# Antibody variants against a carrier domain-containing protein

The target is a carrier domain-containing protein from Actinomycetes.

Target sequence: MDHDEALEKVKESILRVVPDADFTRLSPDEPLRETLDIDSMDFLGIVEVLIERTGLRIDEDDYPHLATLSSSADFLVTHGA

Starting Fv, with heavy (HC) and light (LC) chains each numbered sequentially: VH: QVQLQESGPGLVKPSETLSLTCTVSGFSSTSSGAHWVRQAPGKGLEWLGVITSNGVKYYNTPFTSRLTISVDTSKNQFSLKLSSVTAADTAVYYCARLRHGRQSHWGQGTLVTVSS VL: EIVLTQSPDFQSVTPKEKVTITCRASQSVRRFLHWYQQKPDQSPKLLIKHASQSMSGIPSRFSGSGSGTDFTLTINSLEAEDAATYYCQQSYDLDQTFGQGTKLEIK

A model of the two together, with the target as the first chain:
Amino acid sequence: MDHDEALEKVKESILRVVPDADFTRLSPDEPLRETLDIDSMDFLGIVEVLIERTGLRIDEDDYPHLATLSSSADFLVTHGA
Amino acid sequence: QVQLQESGPGLVKPSETLSLTCTVSGFSSTSSGAHWVRQAPGKGLEWLGVITSNGVKYYNTPFTSRLTISVDTSKNQFSLKLSSVTAADTAVYYCARLRHGRQSHWGQGTLVTVSS
Amino acid sequence: EIVLTQSPDFQSVTPKEKVTITCRASQSVRRFLHWYQQKPDQSPKLLIKHASQSMSGIPSRFSGSGSGTDFTLTINSLEAEDAATYYCQQSYDLDQTFGQGTKLEIK
Repeated sequence: MDHDEALEKVKESILRVVPDADFTRLSPDEPLRETLDIDSMDFLGIVEVLIERTGLRIDEDDYPHLATLSSSADFLVTHGA
Repeated sequence: QVQLQESGPGLVKPSETLSLTCTVSGFSSTSSGAHWVRQAPGKGLEWLGVITSNGVKYYNTPFTSRLTISVDTSKNQFSLKLSSVTAADTAVYYCARLRHGRQSHWGQGTLVTVSS
Repeated sequence: EIVLTQSPDFQSVTPKEKVTITCRASQSVRRFLHWYQQKPDQSPKLLIKHASQSMSGIPSRFSGSGSGTDFTLTINSLEAEDAATYYCQQSYDLDQTFGQGTKLEIK
């Protein structure tokens, strides 16, 4: 999976939890949670959807890598989703 | 009706492992997670961690070395283990369903006393 | 860790009076601040979510306000059944936290 494909999977996963997410306000390197105004429970919900869609193992040590759209996509590319 | 019920031993010796289960009914174990919260006698609420039915979890930072939270979806049960306990771990332990956009549901709580 | 500091710790109040409880966060939690009521020997009950959204079945005398770091729970005409301890909770940070509690007693 290339970075653009990974980026789309991340966005789709966010939309499953936060249907109103507005990616026009979010550059790929901006803090995801602060910019989209979501809390930790939304974040854990997004992780749940990412696991379901990719089959990857995502543990709490991995959560810092999911801070931006770009870093989340890089995480998916690196781990072979 | 959503119901949660904590169970486990009421007395645990220092340095041992506190082990609790939370049996849930009235919802699918795939629909939401469970939080663990405790309250020392006469004190406030302390959040311990959360797990979803498919195993996504986060432990409150002070507890990461001692806390294990798990789920058994075949039994609709969540579990908590807290190792190396001291008297400071004496508390009422709650499991709770704290969902975005919905009512909260809490068990009745179970008192665990850590004493020689 | 985001510390939530409530004020007052304790208040003895007369029925029908207006009561105001505050919660101040050490860092912004946006709107992700919630209020719980815990009566003696009972589990906590969610009253207000997201600073100001009252839960279904909660009496209209309860209201919440604020955003960022400063939040208020208001009981506009206290009833005897409102004697309880009230907690704020933030869910913005992964390390979720509660305030220390505010105990209300009826004179």

Every structure and every shift in affinity described here is a computational estimate, not a measurement.

## LC R30V

Q: LC R30, in CDR-L1, forms a salt bridge with target D37, rests against target E34 and hydrogen-bonds to its backbone. Which way does R30V shift affinity?

A: Downward, by prediction. The variant cannot be placed reliably, but valine lacks the chemistry for either polar link. The start remains the parent, the design being mutated.

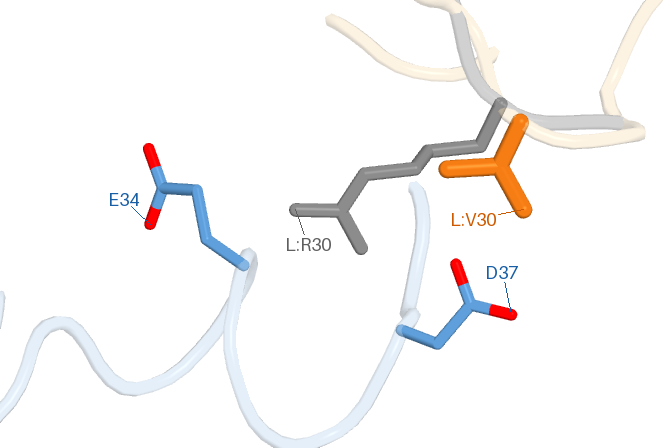
LC R30V overlaid on the parent's pose, with the old side chain gray, the new one orange, and target E34 and D37 blue. Only one of the repeated predictions is pictured each time, with dashes for its possible hydrogen bonds; only those that persist from model to model count as bonds in the text.

## LC Q96L

Q: LC Q96, in CDR-L3, grazes target S40 and M41. If built, would Q96L outbind the parent?

A: Probably not; it is predicted to fall short. Its pose is uncertain, so contacts cannot explain why.

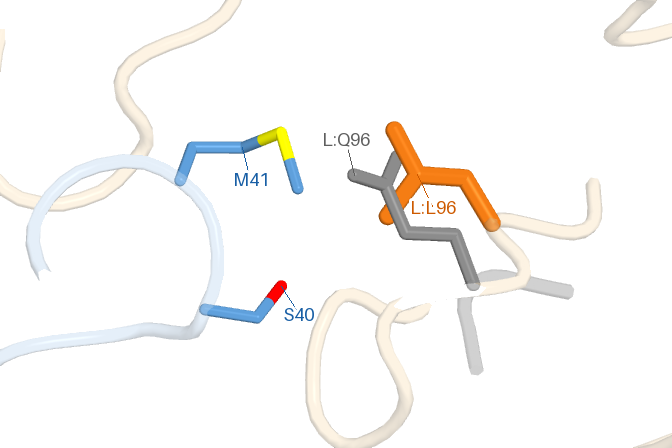
LC Q96L with target S40 and M41.

## LC R30L

Q: Does R30L, replacing the LC arginine that engages target E34 and D37, loosen the hold?

A: Yes, the modelled hold weakens. No dependable pose emerges, but leucine, though larger than valine, presumably cannot replace the charge either.

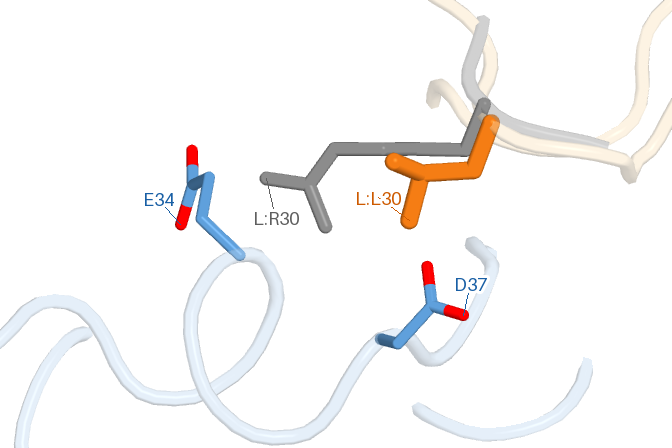
LC R30L overlaid on the parent's pose, with target E34 and D37.

## LC R31N

Q: LC R31, in CDR-L1, also pairs with target D37. Where does R31N send affinity?

A: Predicted affinity drops. The pose is unresolved, though neutral asparagine would be expected to forfeit the salt bridge.

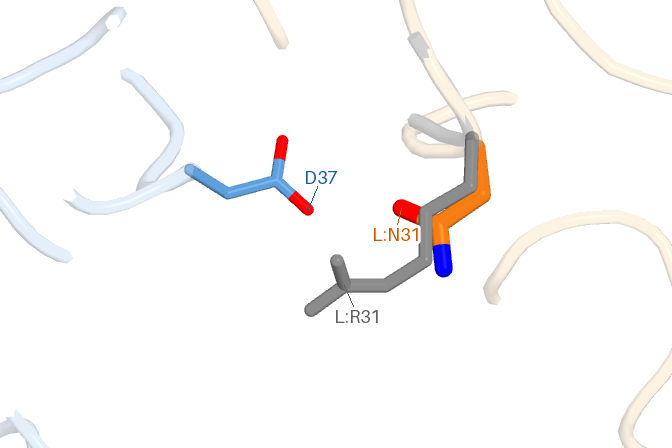
LC R31N with target D37.

## HC R99H

Q: HC R99, in CDR-H3, makes no lasting target contact. Would R99H beat the parent?

A: Most likely, by a wide predicted margin, and it becomes the parent. Histidine makes no lasting contact either, but HC V50 now meets target M41, and HC T52 and N54 gain hydrogen bonds to target E48. The benefit seems indirect, perhaps from better seating of CDR-H2.

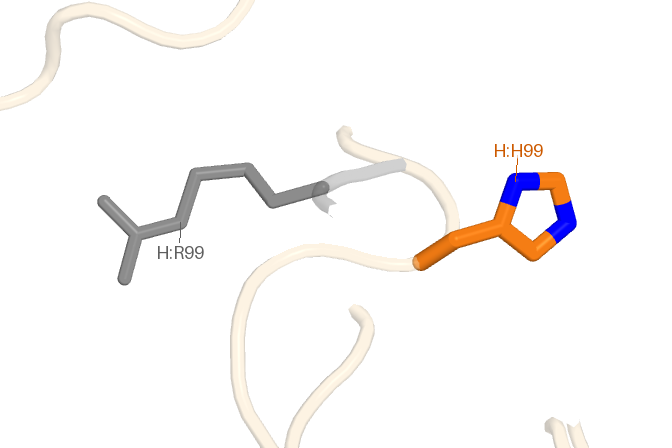
HC R99H, with the old binder overlaid on the new pose and no target residue near enough to draw.

## LC R31Y

Q: Does R31Y, at the LC arginine paired with target D37, reduce the hold?

A: Yes, sharply, in the model. Tyrosine only brushes target D37. As with asparagine, lost charge is the likely cause.

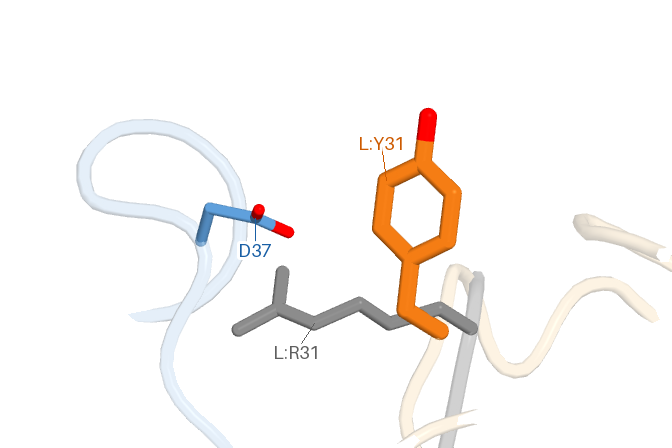
LC R31Y with target D37.

## HC Y58K

Q: HC Y58, in CDR-H2, leans on target Y63. Which way does Y58K move affinity?

A: Upward, by prediction, giving a new parent. Lysine keeps target Y63 and reaches target E60, which also gains contact and a backbone hydrogen bond from HC Y59. LC L94 leaves target L44. A flexible, positive side chain plausibly suits the nearby acid.

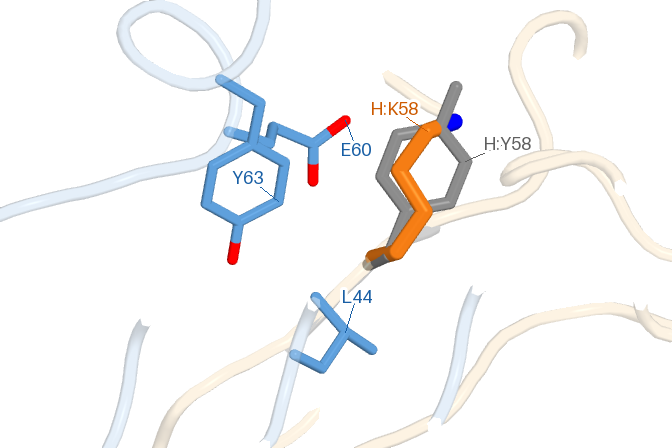
HC Y58K with target L44, E60 and Y63.

## LC F32R

Q: LC F32, in CDR-L1, lies across target loop residues D37, I38 and D39. Would F32R outbind the parent?

A: Probably not; it is predicted to fall far short. Arginine forms salt bridges with both aspartates but leaves target I38. Meanwhile LC R31, S91 and D93 lose polar links to target D37, D39 and S40, respectively. The added charge apparently disrupts an existing network.

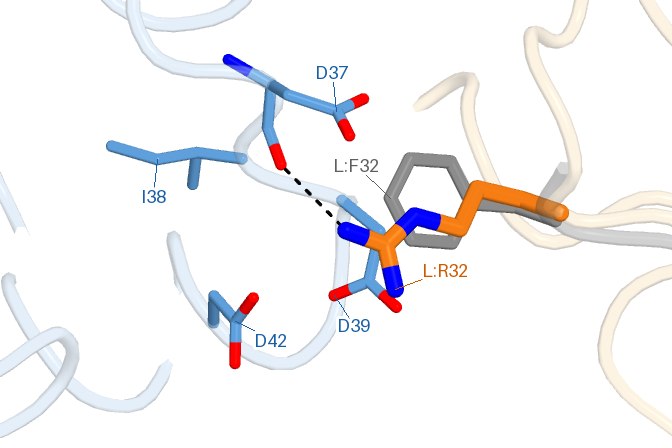
LC F32R with target D37, I38, D39 and D42.

## LC R30A

Q: Does R30A, trimming the LC arginine that reaches target E34 and D37, weaken binding?

A: Yes, predicted binding falls steeply. Alanine keeps no consistent contact, and LC Y92 loses its backbone hydrogen bond to target S40. The arginine may steady neighbouring contacts too.

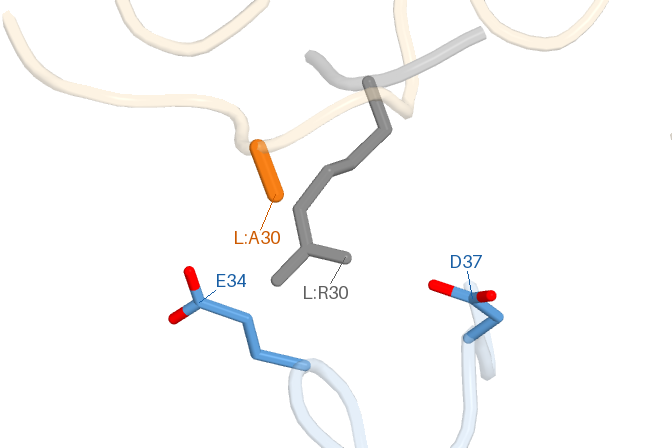
LC R30A with target E34 and D37.

## LC L94H

Q: LC L94, in CDR-L3, now nestles against target S40, F43 and Y63. Where does L94H take affinity?

A: Far downward, by prediction. Histidine hydrogen-bonds to target R33 and keeps F43, but leaves S40 and Y63. The hydrogen bond from HC T52 to target E48 gives way to one from HC S53. This aromatic patch probably prefers a nonpolar partner.

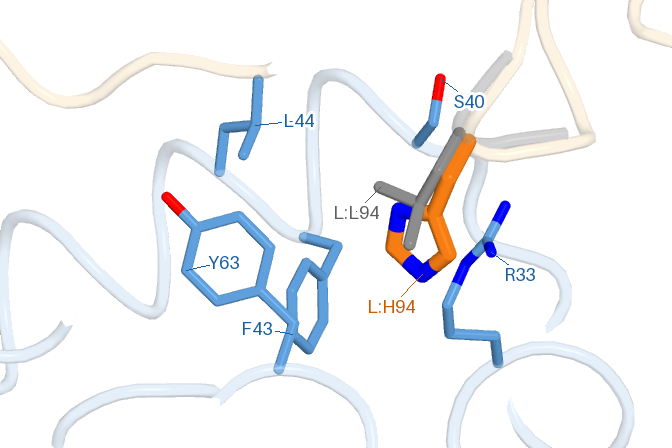
LC L94H with target R33, S40, F43, L44 and Y63.

## LC S91Y

Q: LC S91, in CDR-L3, hydrogen-bonds to target D39 through its side chain and to target S40 through its backbone. Would S91Y beat the parent?

A: Probably not; weaker binding is expected. The backbone bonds survive, but tyrosine merely rests against target D39. LC R31 loses its salt bridge and LC F32 leaves target I38, suggesting that the ring crowds this loop.

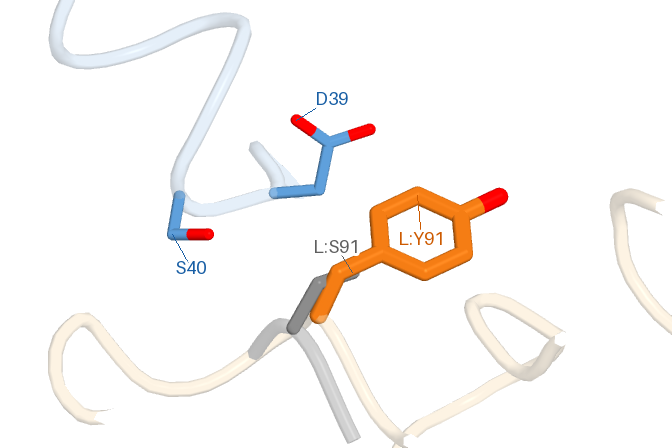
LC S91Y with target D39 and S40.

## HC V56T

Q: HC V56, in CDR-H2, sits against target helix residues L44, V47 and E48. Does V56T loosen the grip?

A: Yes, the computed grip is far weaker. Threonine keeps target L44 and V47 but loses E48. The side chains are similar in shape, so the cost may come from placing a hydroxyl against a nonpolar surface.

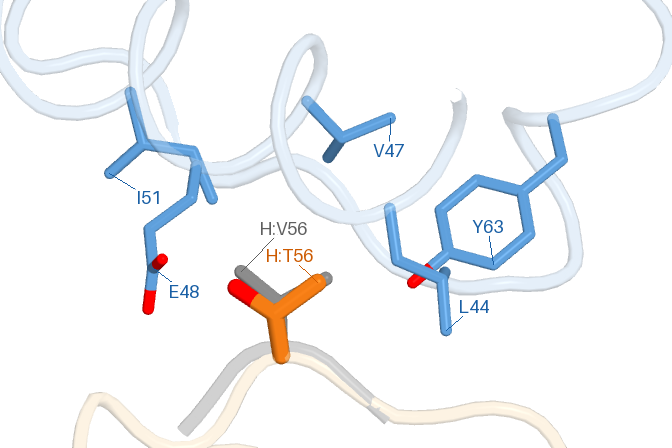
HC V56T with target L44, V47, E48, I51 and Y63.

## LC R30S

Q: LC R30 holds target E34 and D37. In which direction does R30S shift affinity?

A: Steeply downward, in the model. Serine hydrogen-bonds to target D37 but misses E34, and HC N54 loses a hydrogen bond to target E48. A short, neutral donor apparently cannot match arginine's reach and charge.

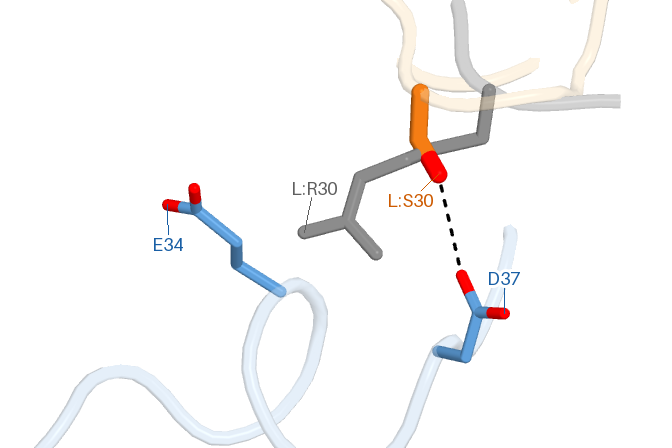
LC R30S with target E34 and D37.

## LC F32T

Q: The LC F32 ring covers target D37, I38 and D39. If built, would F32T outdo the parent?

A: Probably not; its predicted binding is much weaker. Threonine reaches only target D39, and the LC R31 salt bridge disappears. It seems too small to span the loop.

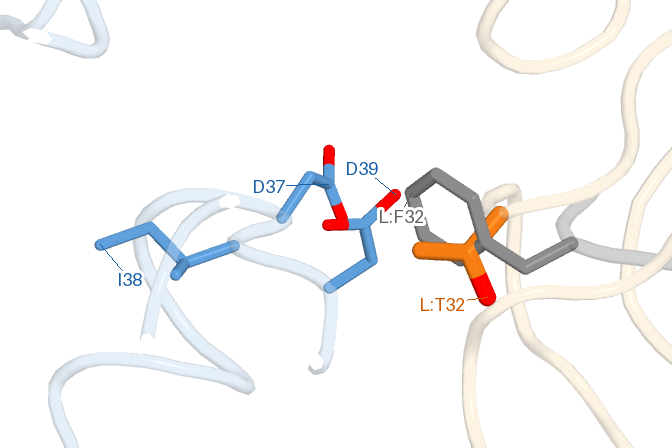
LC F32T with target D37, I38 and D39.

## HC K58F

Q: HC K58 lies against target E60 and Y63. Does K58F reduce the hold?

A: Yes, greatly, by prediction. Phenylalanine keeps both contacts and adds target L44, but the pose shifts. Despite new contacts elsewhere, HC V50 leaves target M41, and HC T52 and N54 lose hydrogen bonds to target E48. Like the earlier tyrosine, this uncharged ring seems a poorer fit than lysine.

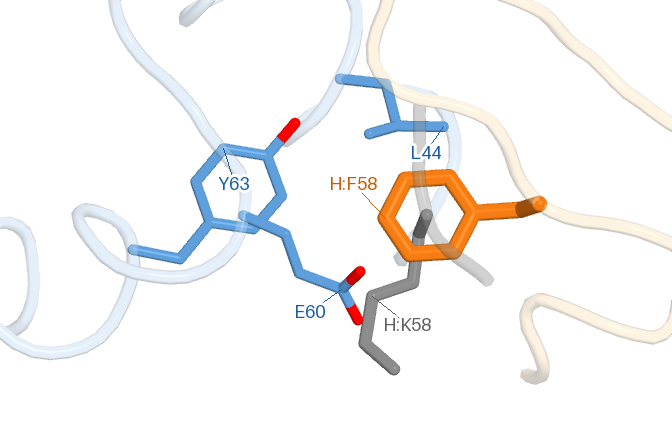
HC K58F with target L44, E60 and Y63.

## LC F32I

Q: Which way does affinity move when F32I replaces the LC ring over target D37, I38 and D39?

A: Far downward, by prediction. Isoleucine touches only target D39, while LC R31 loses its salt bridge and LC S91 its hydrogen bond to that aspartate, D39. Hydrophobicity alone seems insufficient; the ring's broad shape probably matters.

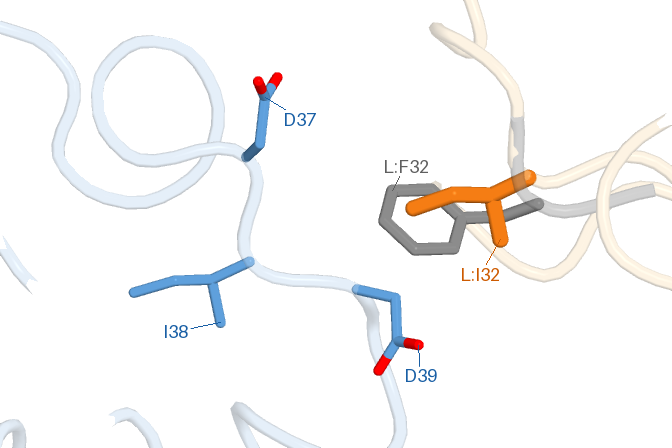
LC F32I with target D37, I38 and D39.

## HC N54R

Q: HC N54, in CDR-H2, rests on target E48 and hydrogen-bonds to it through both backbone and side chain. Would N54R beat the parent?

A: Most likely, yes; predicted binding improves, and the mutation is kept. Arginine gives up the side-chain hydrogen bond but keeps the other contacts with target E48 and adds a salt bridge to target E52. Reaching this acid one helical turn away probably explains the gain.

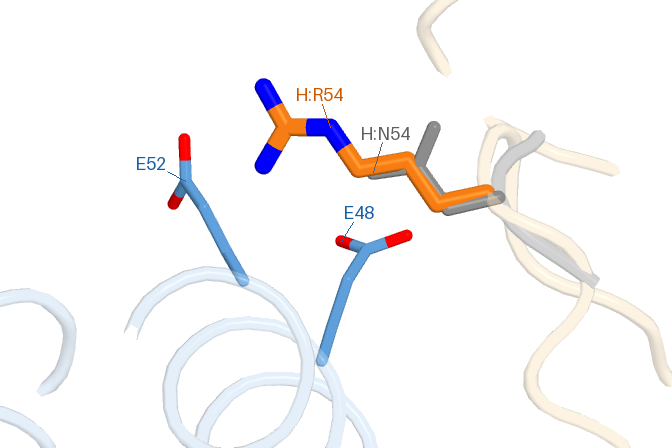
HC N54R with target E48 and E52.

## HC R99H, Y58K and N54R together

The best design carries these three mutations and is predicted to bind far better than the start, with a confidently modelled interface.

Final sequence: VH: QVQLQESGPGLVKPSETLSLTCTVSGFSSTSSGAHWVRQAPGKGLEWLGVITSRGVKKYNTPFTSRLTISVDTSKNQFSLKLSSVTAADTAVYYCARLHHGRQSHWGQGTLVTVSS VL: EIVLTQSPDFQSVTPKEKVTITCRASQSVRRFLHWYQQKPDQSPKLLIKHASQSMSGIPSRFSGSGSGTDFTLTINSLEAEDAATYYCQQSYDLDQTFGQGTKLEIK

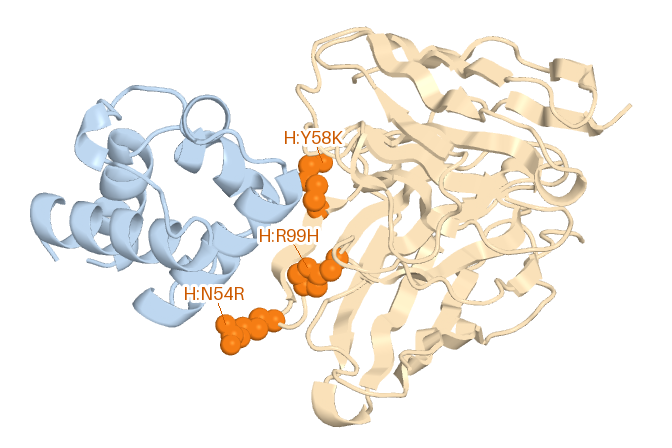
The whole final complex, with the target pale blue, the binder pale orange and side chains that differ from the start as orange spheres.

## What this target wants from a binder

At the target's acidic D37–D39 loop, the predictions favor arginines at LC 30 and 31, phenylalanine at LC 32 and a small hydrogen-bonding serine at LC 91. Nearby, they favor glutamine over leucine at LC 96, where it hydrogen-bonds to target S40 in the final model.

On the target's helices, they favor nonpolar side chains at HC 56, against target L44 and V47, and at LC 94, against target F43 and Y63. Long, positive side chains suit HC 54 and 58, which end up in salt bridges with target E52 and E60, respectively. HC T52 hydrogen-bonds to target E48, and HC H35 and V50 cover target M41, though no variant tests these three. Histidine is preferred to arginine at HC 99, apparently for indirect reasons.

The predictions disfavor removing the CDR-L1 charges, making the nonpolar contacts polar, and placing rings at LC 91 or HC 58. They also caution against adding positive charge wherever an acid appears: at LC 32, the new salt bridges come at the expense of existing contacts.